Side-chain swaps in a minibinder against a bacterial germin

Germin target: MKIIKNGTQPYIKEQLKDYFTGDVGLDMLFEADEPSNVSFGHVNFMPESRTKWHTHPRGQILIVTSGQGYIQIEGEDKEYIKCGDIVWIDANEKHWHGATKTTKMSHIAIQENKNGNNVTWLEEVSNQEYLL

Starting binder, 74 residues: HSADDEERERRLQAQIFRLLAEWARALQDGDFERARRLLARARAILEGSDSHFARMMLRVLPHLMQIVDQQENN

Structure prediction before any mutation:
């Protein structure tokens, strides 16, 4: 059994720019460990901050723990999400999520590995796309 | 049967997601005792299942409890 205390995981600031736009923090990150293929994190978004576009080969579950934010599937309208909302994103659905223009948002993200990989990061969500 | 298994799985997922939605709101409200009770209820239901979803969530729940503990001490 491994116990990873909240707030004790090192942040890797340079890698955050590869995944996010704006100020985003990680309170907790647990990477998949055999025999489990699950990884998860607790992510905190400052206003206007968000992920890049990305996919998960085994899908992703978000549990919004505070504030308000958005999620968007490529080709669909941006959807509002708030504390208490749970989002289940299907495998290989291209999407992004983040905080609103004026609020913070925090959520837990849960995803699973497929062949050692749980995510494919794609292009940045431009300010123009974000504001639509 | 496969159809019965799918329905049982959907009911399990719905139960757990309702509890976790309540947990998130309790956490935001600072109601840490309620947040803990909600996680204990979720764990008990999950322990009654051997599905992949249940095994996955049982790995996640202890860390959700740690979030409660951290926020209560802040």
């Amino acid at each position: 059994m491994k116990i990873i205390k909240n707030g004790t995981q090192p942040y890797i600031k340079e890698q955050l720019k590869d995944y996010f736009t704006g100020d985003v923090g990680l309170d907790m990150l647990f990477e998949a460990d055999e025999p489990s293929n699950v990884s998860f994190g607790h992510v905190n978004f400052m206003p206007e901050s968000r992920t890049k576009w990305h996919t998960h080969p085994r899908g992703q579950i978000l549990i919004v723990t505070s504030g308000q934010g958005y999620i968007q599937i490529e080709g669909e309208d941006k959807e509002y999400i708030k504390c208490g909302d749970i989002v289940w994103i299907d495998a290989n659905e291209k999407h992004w999520h983040g905080a609103t223009k004026t609020t913070k948002m925090s959520h837990i993200a849960i995803q699973e590995n497929k062949n050692g990989n749980n995510v494919t990061w794609l292009e940045e969500v431009s300010n123009q796309e974000y504001l639509l | 049967h496969s159809a019965d298994d799918e329905e049982r799985e959907r009911r399990l997922q719905a139960q757990i997601f309702r509890l976790l939605a309540e947990w998130a709101r309790a956490l935001q409200d600072g109601d840490f005792e309620r947040a803990r009770r909600l996680l204990a209820r979720a764990r008990a239901i999950l322990e009654g299942s051997d599905s992949h979803f249940a095994r996955m969530m049982l790995r996640v729940l202890p860390h959700l409890m740690q979030i409660v503990d951290q926020q209560e001490n802040n």

The site lay mostly on the target's strands, where M28, F30, V38, F40, I61, I63, I86, W88, I108 and I110 offered a hydrophobic surface, alongside polar residues such as S36, H42, T65 and E112. The binder's helix 1 ran from target W88 past G84 to C83, while helix 3 reached from target E112 across F40 to N6.

All structures and all effects on binding were computed by a predictive model rather than measured. Each variant was made from, and compared with, the best design so far, called the template. Swaps always refer to binder residues.

Variant 1. Against the target, R25A was predicted to perform far worse than the template. The helix 1 arginine had only grazed target C83 and G84, yet with alanine the binder could not be placed reliably. Such light contacts did not explain so large a loss, and the starting design remained the template.

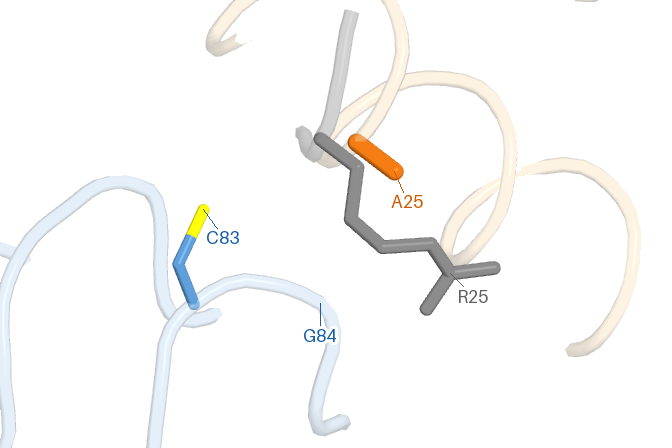
R25A beside target C83 and G84, with the old side chain gray, the new one orange and target residues blue. Here and below, any dashes link polar atoms that lie close in one sampled model; the text counts only contacts that most of the models share.

Variant 2. A24Q likely disfavored complex formation, and strongly. The helix 1 alanine had sat lightly against target I63, V64, T65, C83 and G84, and the variant had no trustworthy placement. A methyl group with so many neighbors probably left no room for a longer, polar side chain.

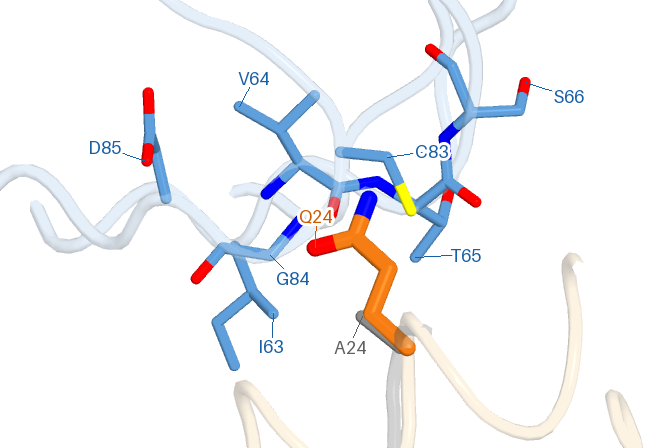
A24Q laid onto the earlier design's pose, near target I63, V64, T65, C83 and G84.

Variant 3. For L20H+A21G+A24E, the predicted binding verdict was very unfavorable. Binder L20 had brushed target I63 and I86, and A21 had rested on target G84. The new complex was too uncertain to interpret. Polar groups at 20 and 24 may have suited this greasy surface poorly, but the three swaps could not be separated.

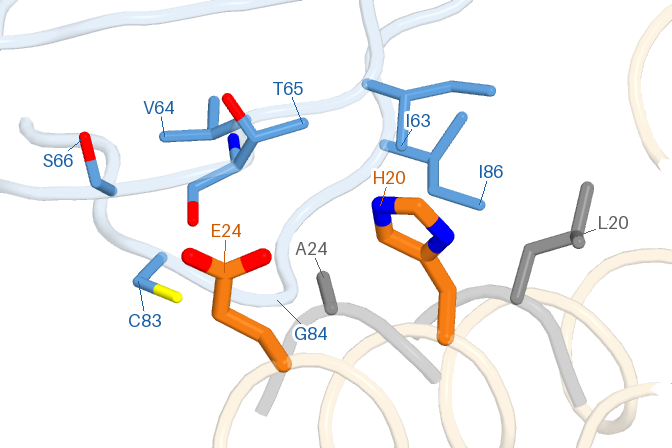
A24E and L20H near target I63, T65, C83, G84 and I86.

Variant 4. Computationally, the binder carrying A21G alone bound better than the template, and replaced it. Where alanine had pressed against target G84, glycine just skimmed G84 and I86. Elsewhere, binder H63 lost contact with target M28. Glycine usually costs helix stability, but removing the methyl may have let helix 1 settle more comfortably against the target.

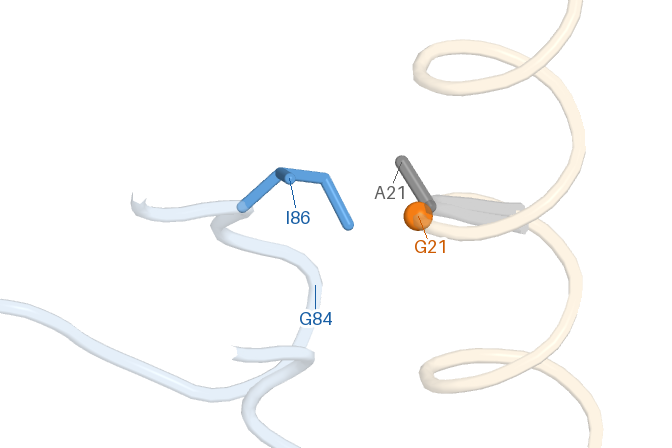
A21G facing target G84 and I86.

Variant 5. In the model, H52K+M56W+M57I seemed to hurt binding badly. On helix 3, tryptophan reached target V38, I61, I110, Q111 and E112, and hydrogen-bonded to E112. However, lysine gave up the histidine's hydrogen bond to E112 and brought a positive charge near target R58, while isoleucine lost the methionine's contact with target I110. Repulsion and lost contacts may have outweighed anything the larger ring added.

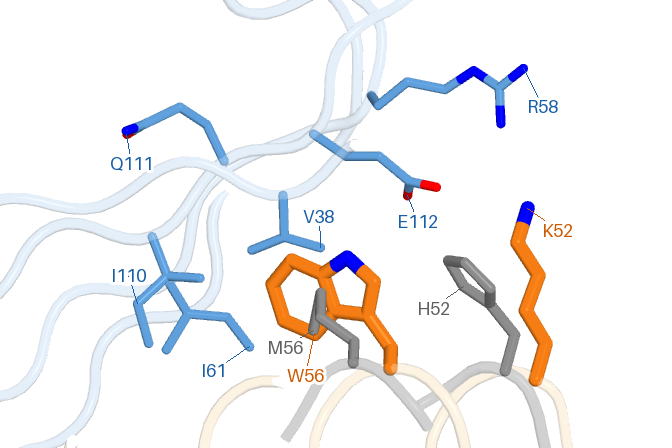
M56W and H52K among target V38, R58, I61, I110, Q111 and E112.

Variant 6. A24L+R25Y+R59L was predicted to fall far short of the template, with no dependable binding position. In the template, A24 had touched target T65, R25 had touched target C83, and R59 had hydrogen-bonded to target S36 while lying against V38. Leucine cannot make that side-chain hydrogen bond, and crowding at 24 was another plausible cause.

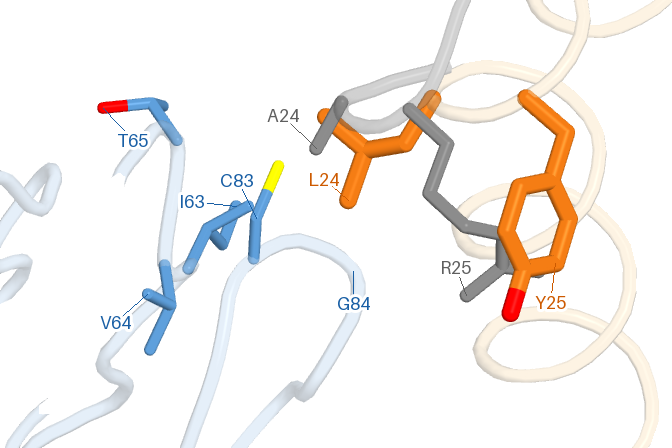
A24L and R25Y near target I63, V64, T65, C83 and G84.

Variant 7. Q13F+F17I+H52N likely weakened the complex greatly, and its geometry was left uncertain. Binder Q13 had leaned on target W88, F17 had covered target I61, I86 and W88, and H52 had hydrogen-bonded to target E112. Isoleucine may have been too short to span the phenylalanine's patch, though any of the swaps could have been responsible.

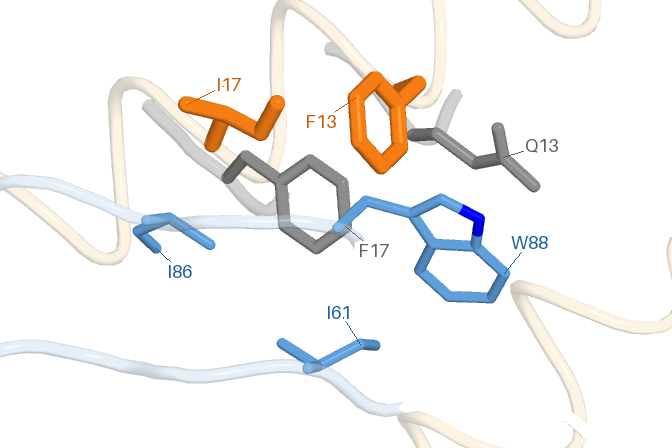
F17I and Q13F beside target I61, I86 and W88.

Variant 8. For R59E+H63L+I67F, the computed verdict was favorable, and all three helix 3 swaps joined A21G in the template. Glutamate kept the hydrogen bond to target S36 and the contact with V38. Leucine met target F30 and F40 as histidine had, but with a wholly nonpolar side chain. Phenylalanine extended the isoleucine's contact with target I108 to M28 and H42. Better hydrophobic coverage plausibly outweighed the helix 1 contacts lost at target T65 and C83, although no single swap could be credited.

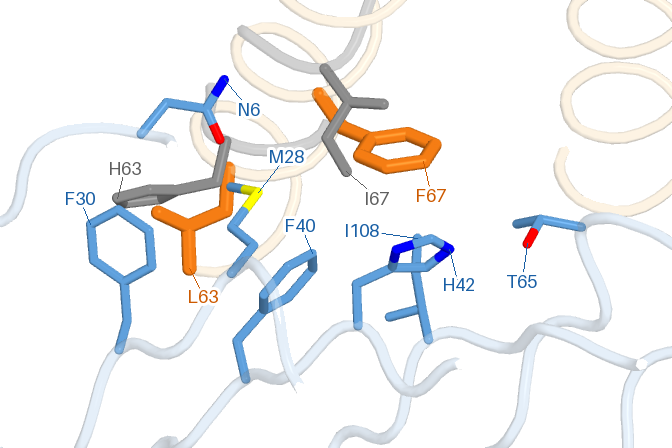
I67F and H63L against target M28, F30, F40, H42 and I108.

Variant 9. In the calculation, the binder carrying F67M bound comparably to the template, which was kept. Methionine reached the same target residues, M28, H42 and I108. Meanwhile, binder L20, R25 and M56 gained contacts and W23 lost one. Position 67 apparently needed nonpolar reach more than an aromatic ring.

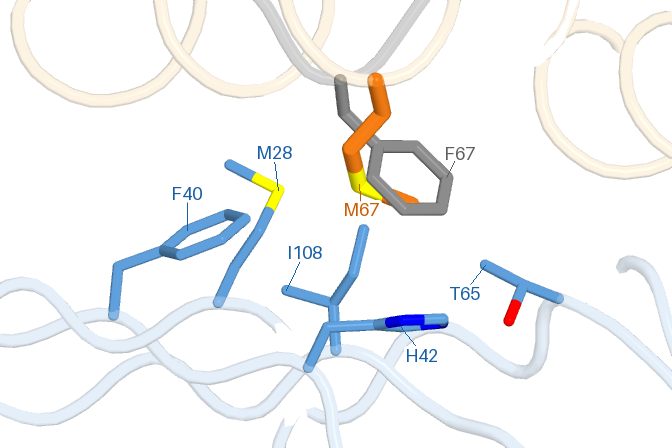
F67M near target M28, F40, H42, T65 and I108.

Variant 10. L20F+Q28A+M56L seemed not to matter for predicted binding and was not carried forward. Phenylalanine made firmer contact with target I63, and leucine added target V38 to the methionine's contact with E112. Binder M57 also reached target I61, but alanine loosened the glutamine's hold on target C83. These changes may have canceled out, or each may have been minor.

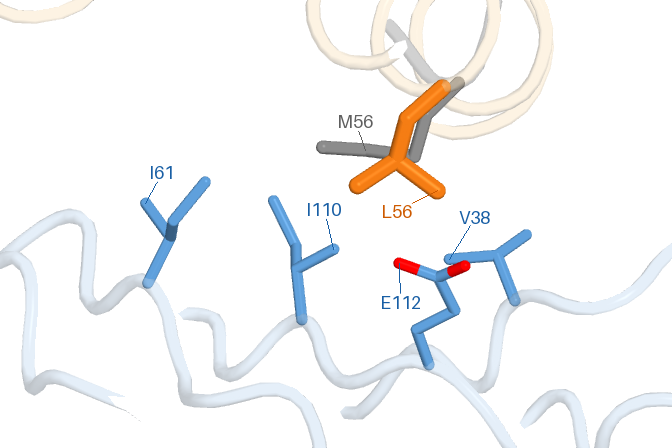
M56L beside target V38, I61, I110 and E112.

Variant 11. Against the target, G21E was expected to do far worse than the template. Glycine had only skimmed target G84 and I86, whereas glutamate lay against I86, putting a charge on a hydrophobic side chain. Together with the earlier preference for glycine over alanine, this suggested that the spot favored as little bulk as possible.

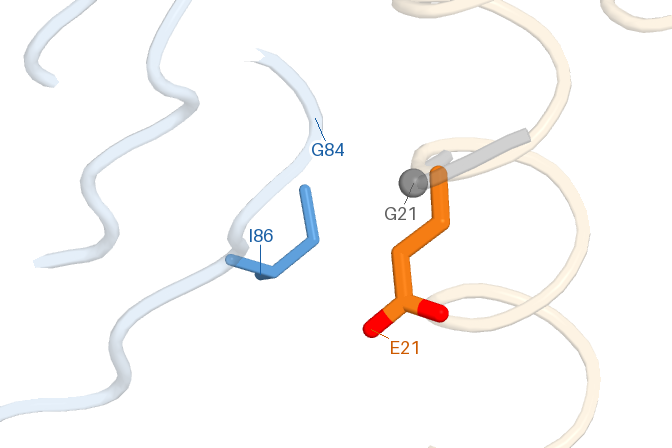
G21E next to target G84 and I86.

Variant 12. A24E on its own likely disfavored complex formation severely, and the model could not settle on a placement. The alanine's close surroundings, target I63 to T65, C83 and G84, offered neither obvious room nor a positive partner for a carboxylate. This swap may have been enough to account for the result of variant 3.

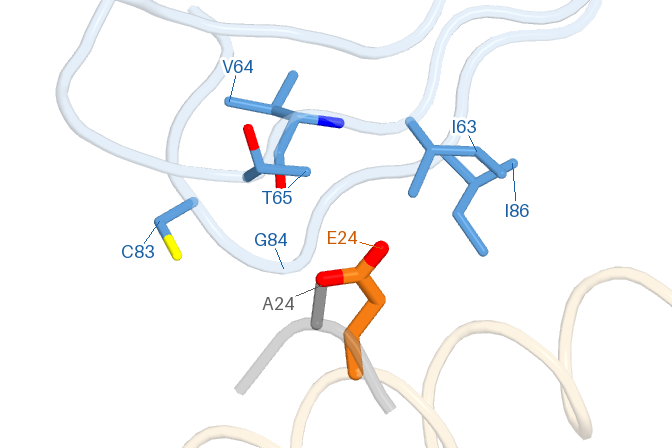
A24E near target I63, V64, T65, C83, G84 and I86.

Variant 13. The modelled verdict on Q28M+M56G+L64V was strongly unfavorable, with no reliable complex to inspect. Binder Q28 had contacted target C83, M56 target E112, and L64 target F40. Glycine and valine both remove bulk and favor helices less than the residues they replaced, so helix 3 may have lost both support and contact area.

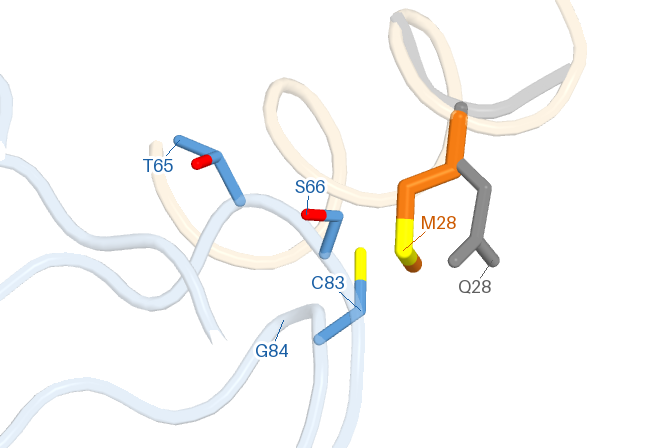
Q28M laid onto the earlier design's pose, near target T65, S66, C83 and G84.

Variant 14. Computationally, the binder carrying F17R+E59M+L63A bound far less well than the template. Arginine stayed on target I86 and W88 but lost I61, and methionine lost the hydrogen bond to target S36. Alanine kept target F40 but not F30, and binder L64 also left F40. Thinner hydrophobic coverage on both helices was a reasonable explanation.

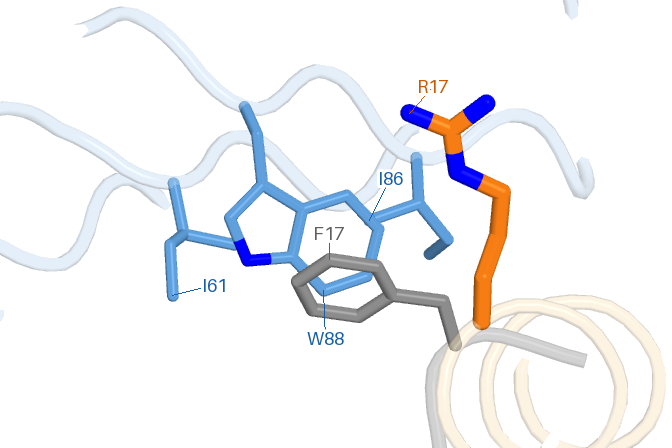
F17R beside target I61, I86 and W88.

Variant 15. A24F seemed to hurt predicted binding sharply, again leaving the binder's position unresolved. The alanine had fitted among target I63 to T65, C83 and G84. Since a nonpolar ring fared as poorly there as glutamine and glutamate, size was the likeliest common cause.

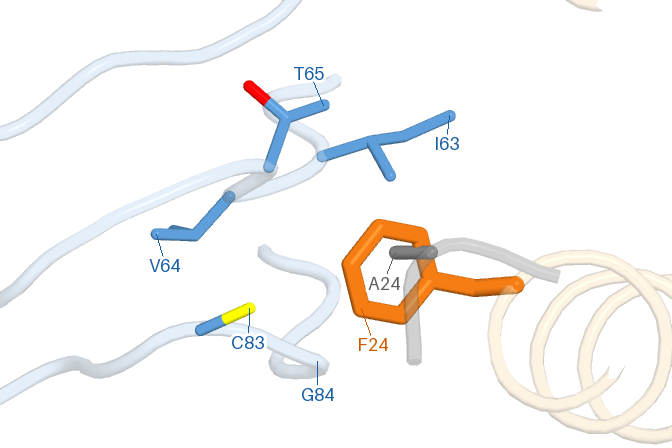
A24F near target I63, V64, T65, C83 and G84.

Variant 16. F53V was predicted to perform worse than the template. The helix 3 phenylalanine had just touched target I61, whereas valine made contact with target W88. That exchange did not explain the decline, though a smaller, beta-branched residue may have supported the helix less well.

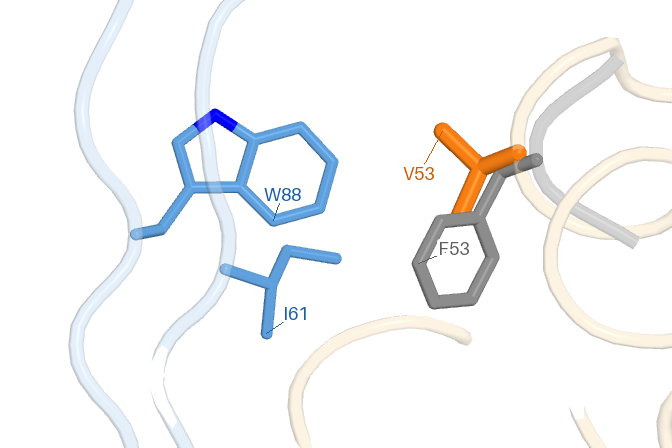
F53V near target I61 and W88.

Variant 17. F67Y likely disfavored complex formation. Tyrosine kept target M28 and H42 and added a hydrogen bond to H42, while binder Q66 gained one to the backbone of target I4. However, it lost target I108, which both phenylalanine and methionine had reached. The new polar bonds apparently did not repay that hydrophobic contact.

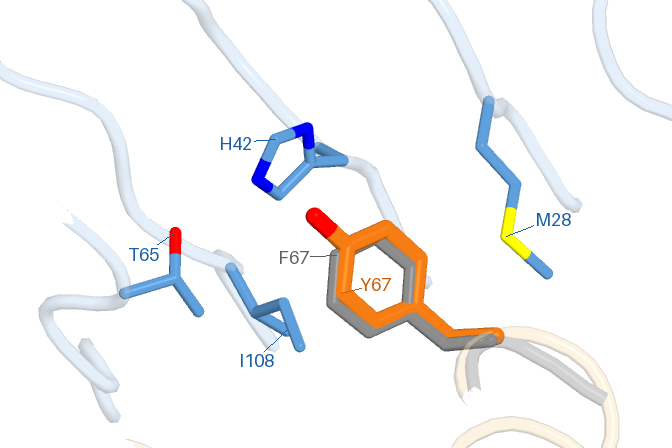
F67Y among target M28, H42, T65 and I108.

Variant 18. For E59H, the predicted verdict was neutral, and the template stayed. Histidine merely brushed target S36, giving up the glutamate's hydrogen bond there and its contact with V38, while binder M56 picked up V38. The hydrogen bond thus appeared dispensable, at least in this setting.

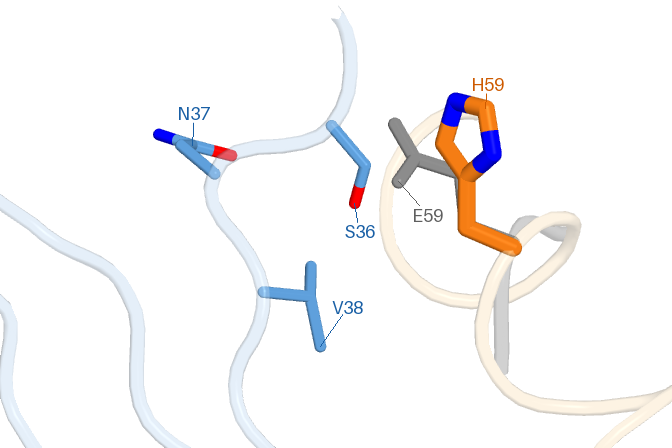
E59H beside target S36, N37 and V38.

The best design overall was variant 8, carrying A21G+R59E+H63L+I67F. It was predicted to bind far better than the starting design, and its interface was modelled with confidence.

Final binder: HSADDEERERRLQAQIFRLLGEWARALQDGDFERARRLLARARAILEGSDSHFARMMLEVLPLLMQFVDQQENN

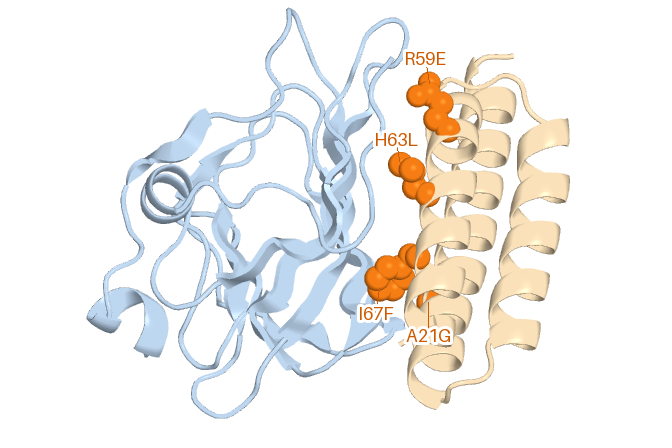
The final complex, with the target pale blue, the binder pale orange and side chains that differ from the start shown as orange spheres.

For this target, the predictions favored hydrophobic coverage from both helices. On helix 1, binder F17 spanned target I61, I86 and W88, and W23 met target I63 and I108. On helix 3, V60 covered target I110, L63 target F30 and F40, and L64 target F40. Position 67 did best with phenylalanine or methionine reaching target M28, H42 and I108. Among the polar contacts, binder H52 hydrogen-bonded to target E112, while position 59, by target S36, accepted glutamate or histidine.

Where helix 1 passed close to target C83 and G84, the predictions favored very small side chains: glycine at 21 and alanine at 24. They argued against larger residues at either position, a hydroxyl on the ring at 67, and trimming R25 or F53, whose light contacts understated their predicted importance. More tentatively, since these swaps came in groups, they also disfavored a positive charge near target R58 and replacing or shrinking the hydrophobic residues at 17, 63 and 64.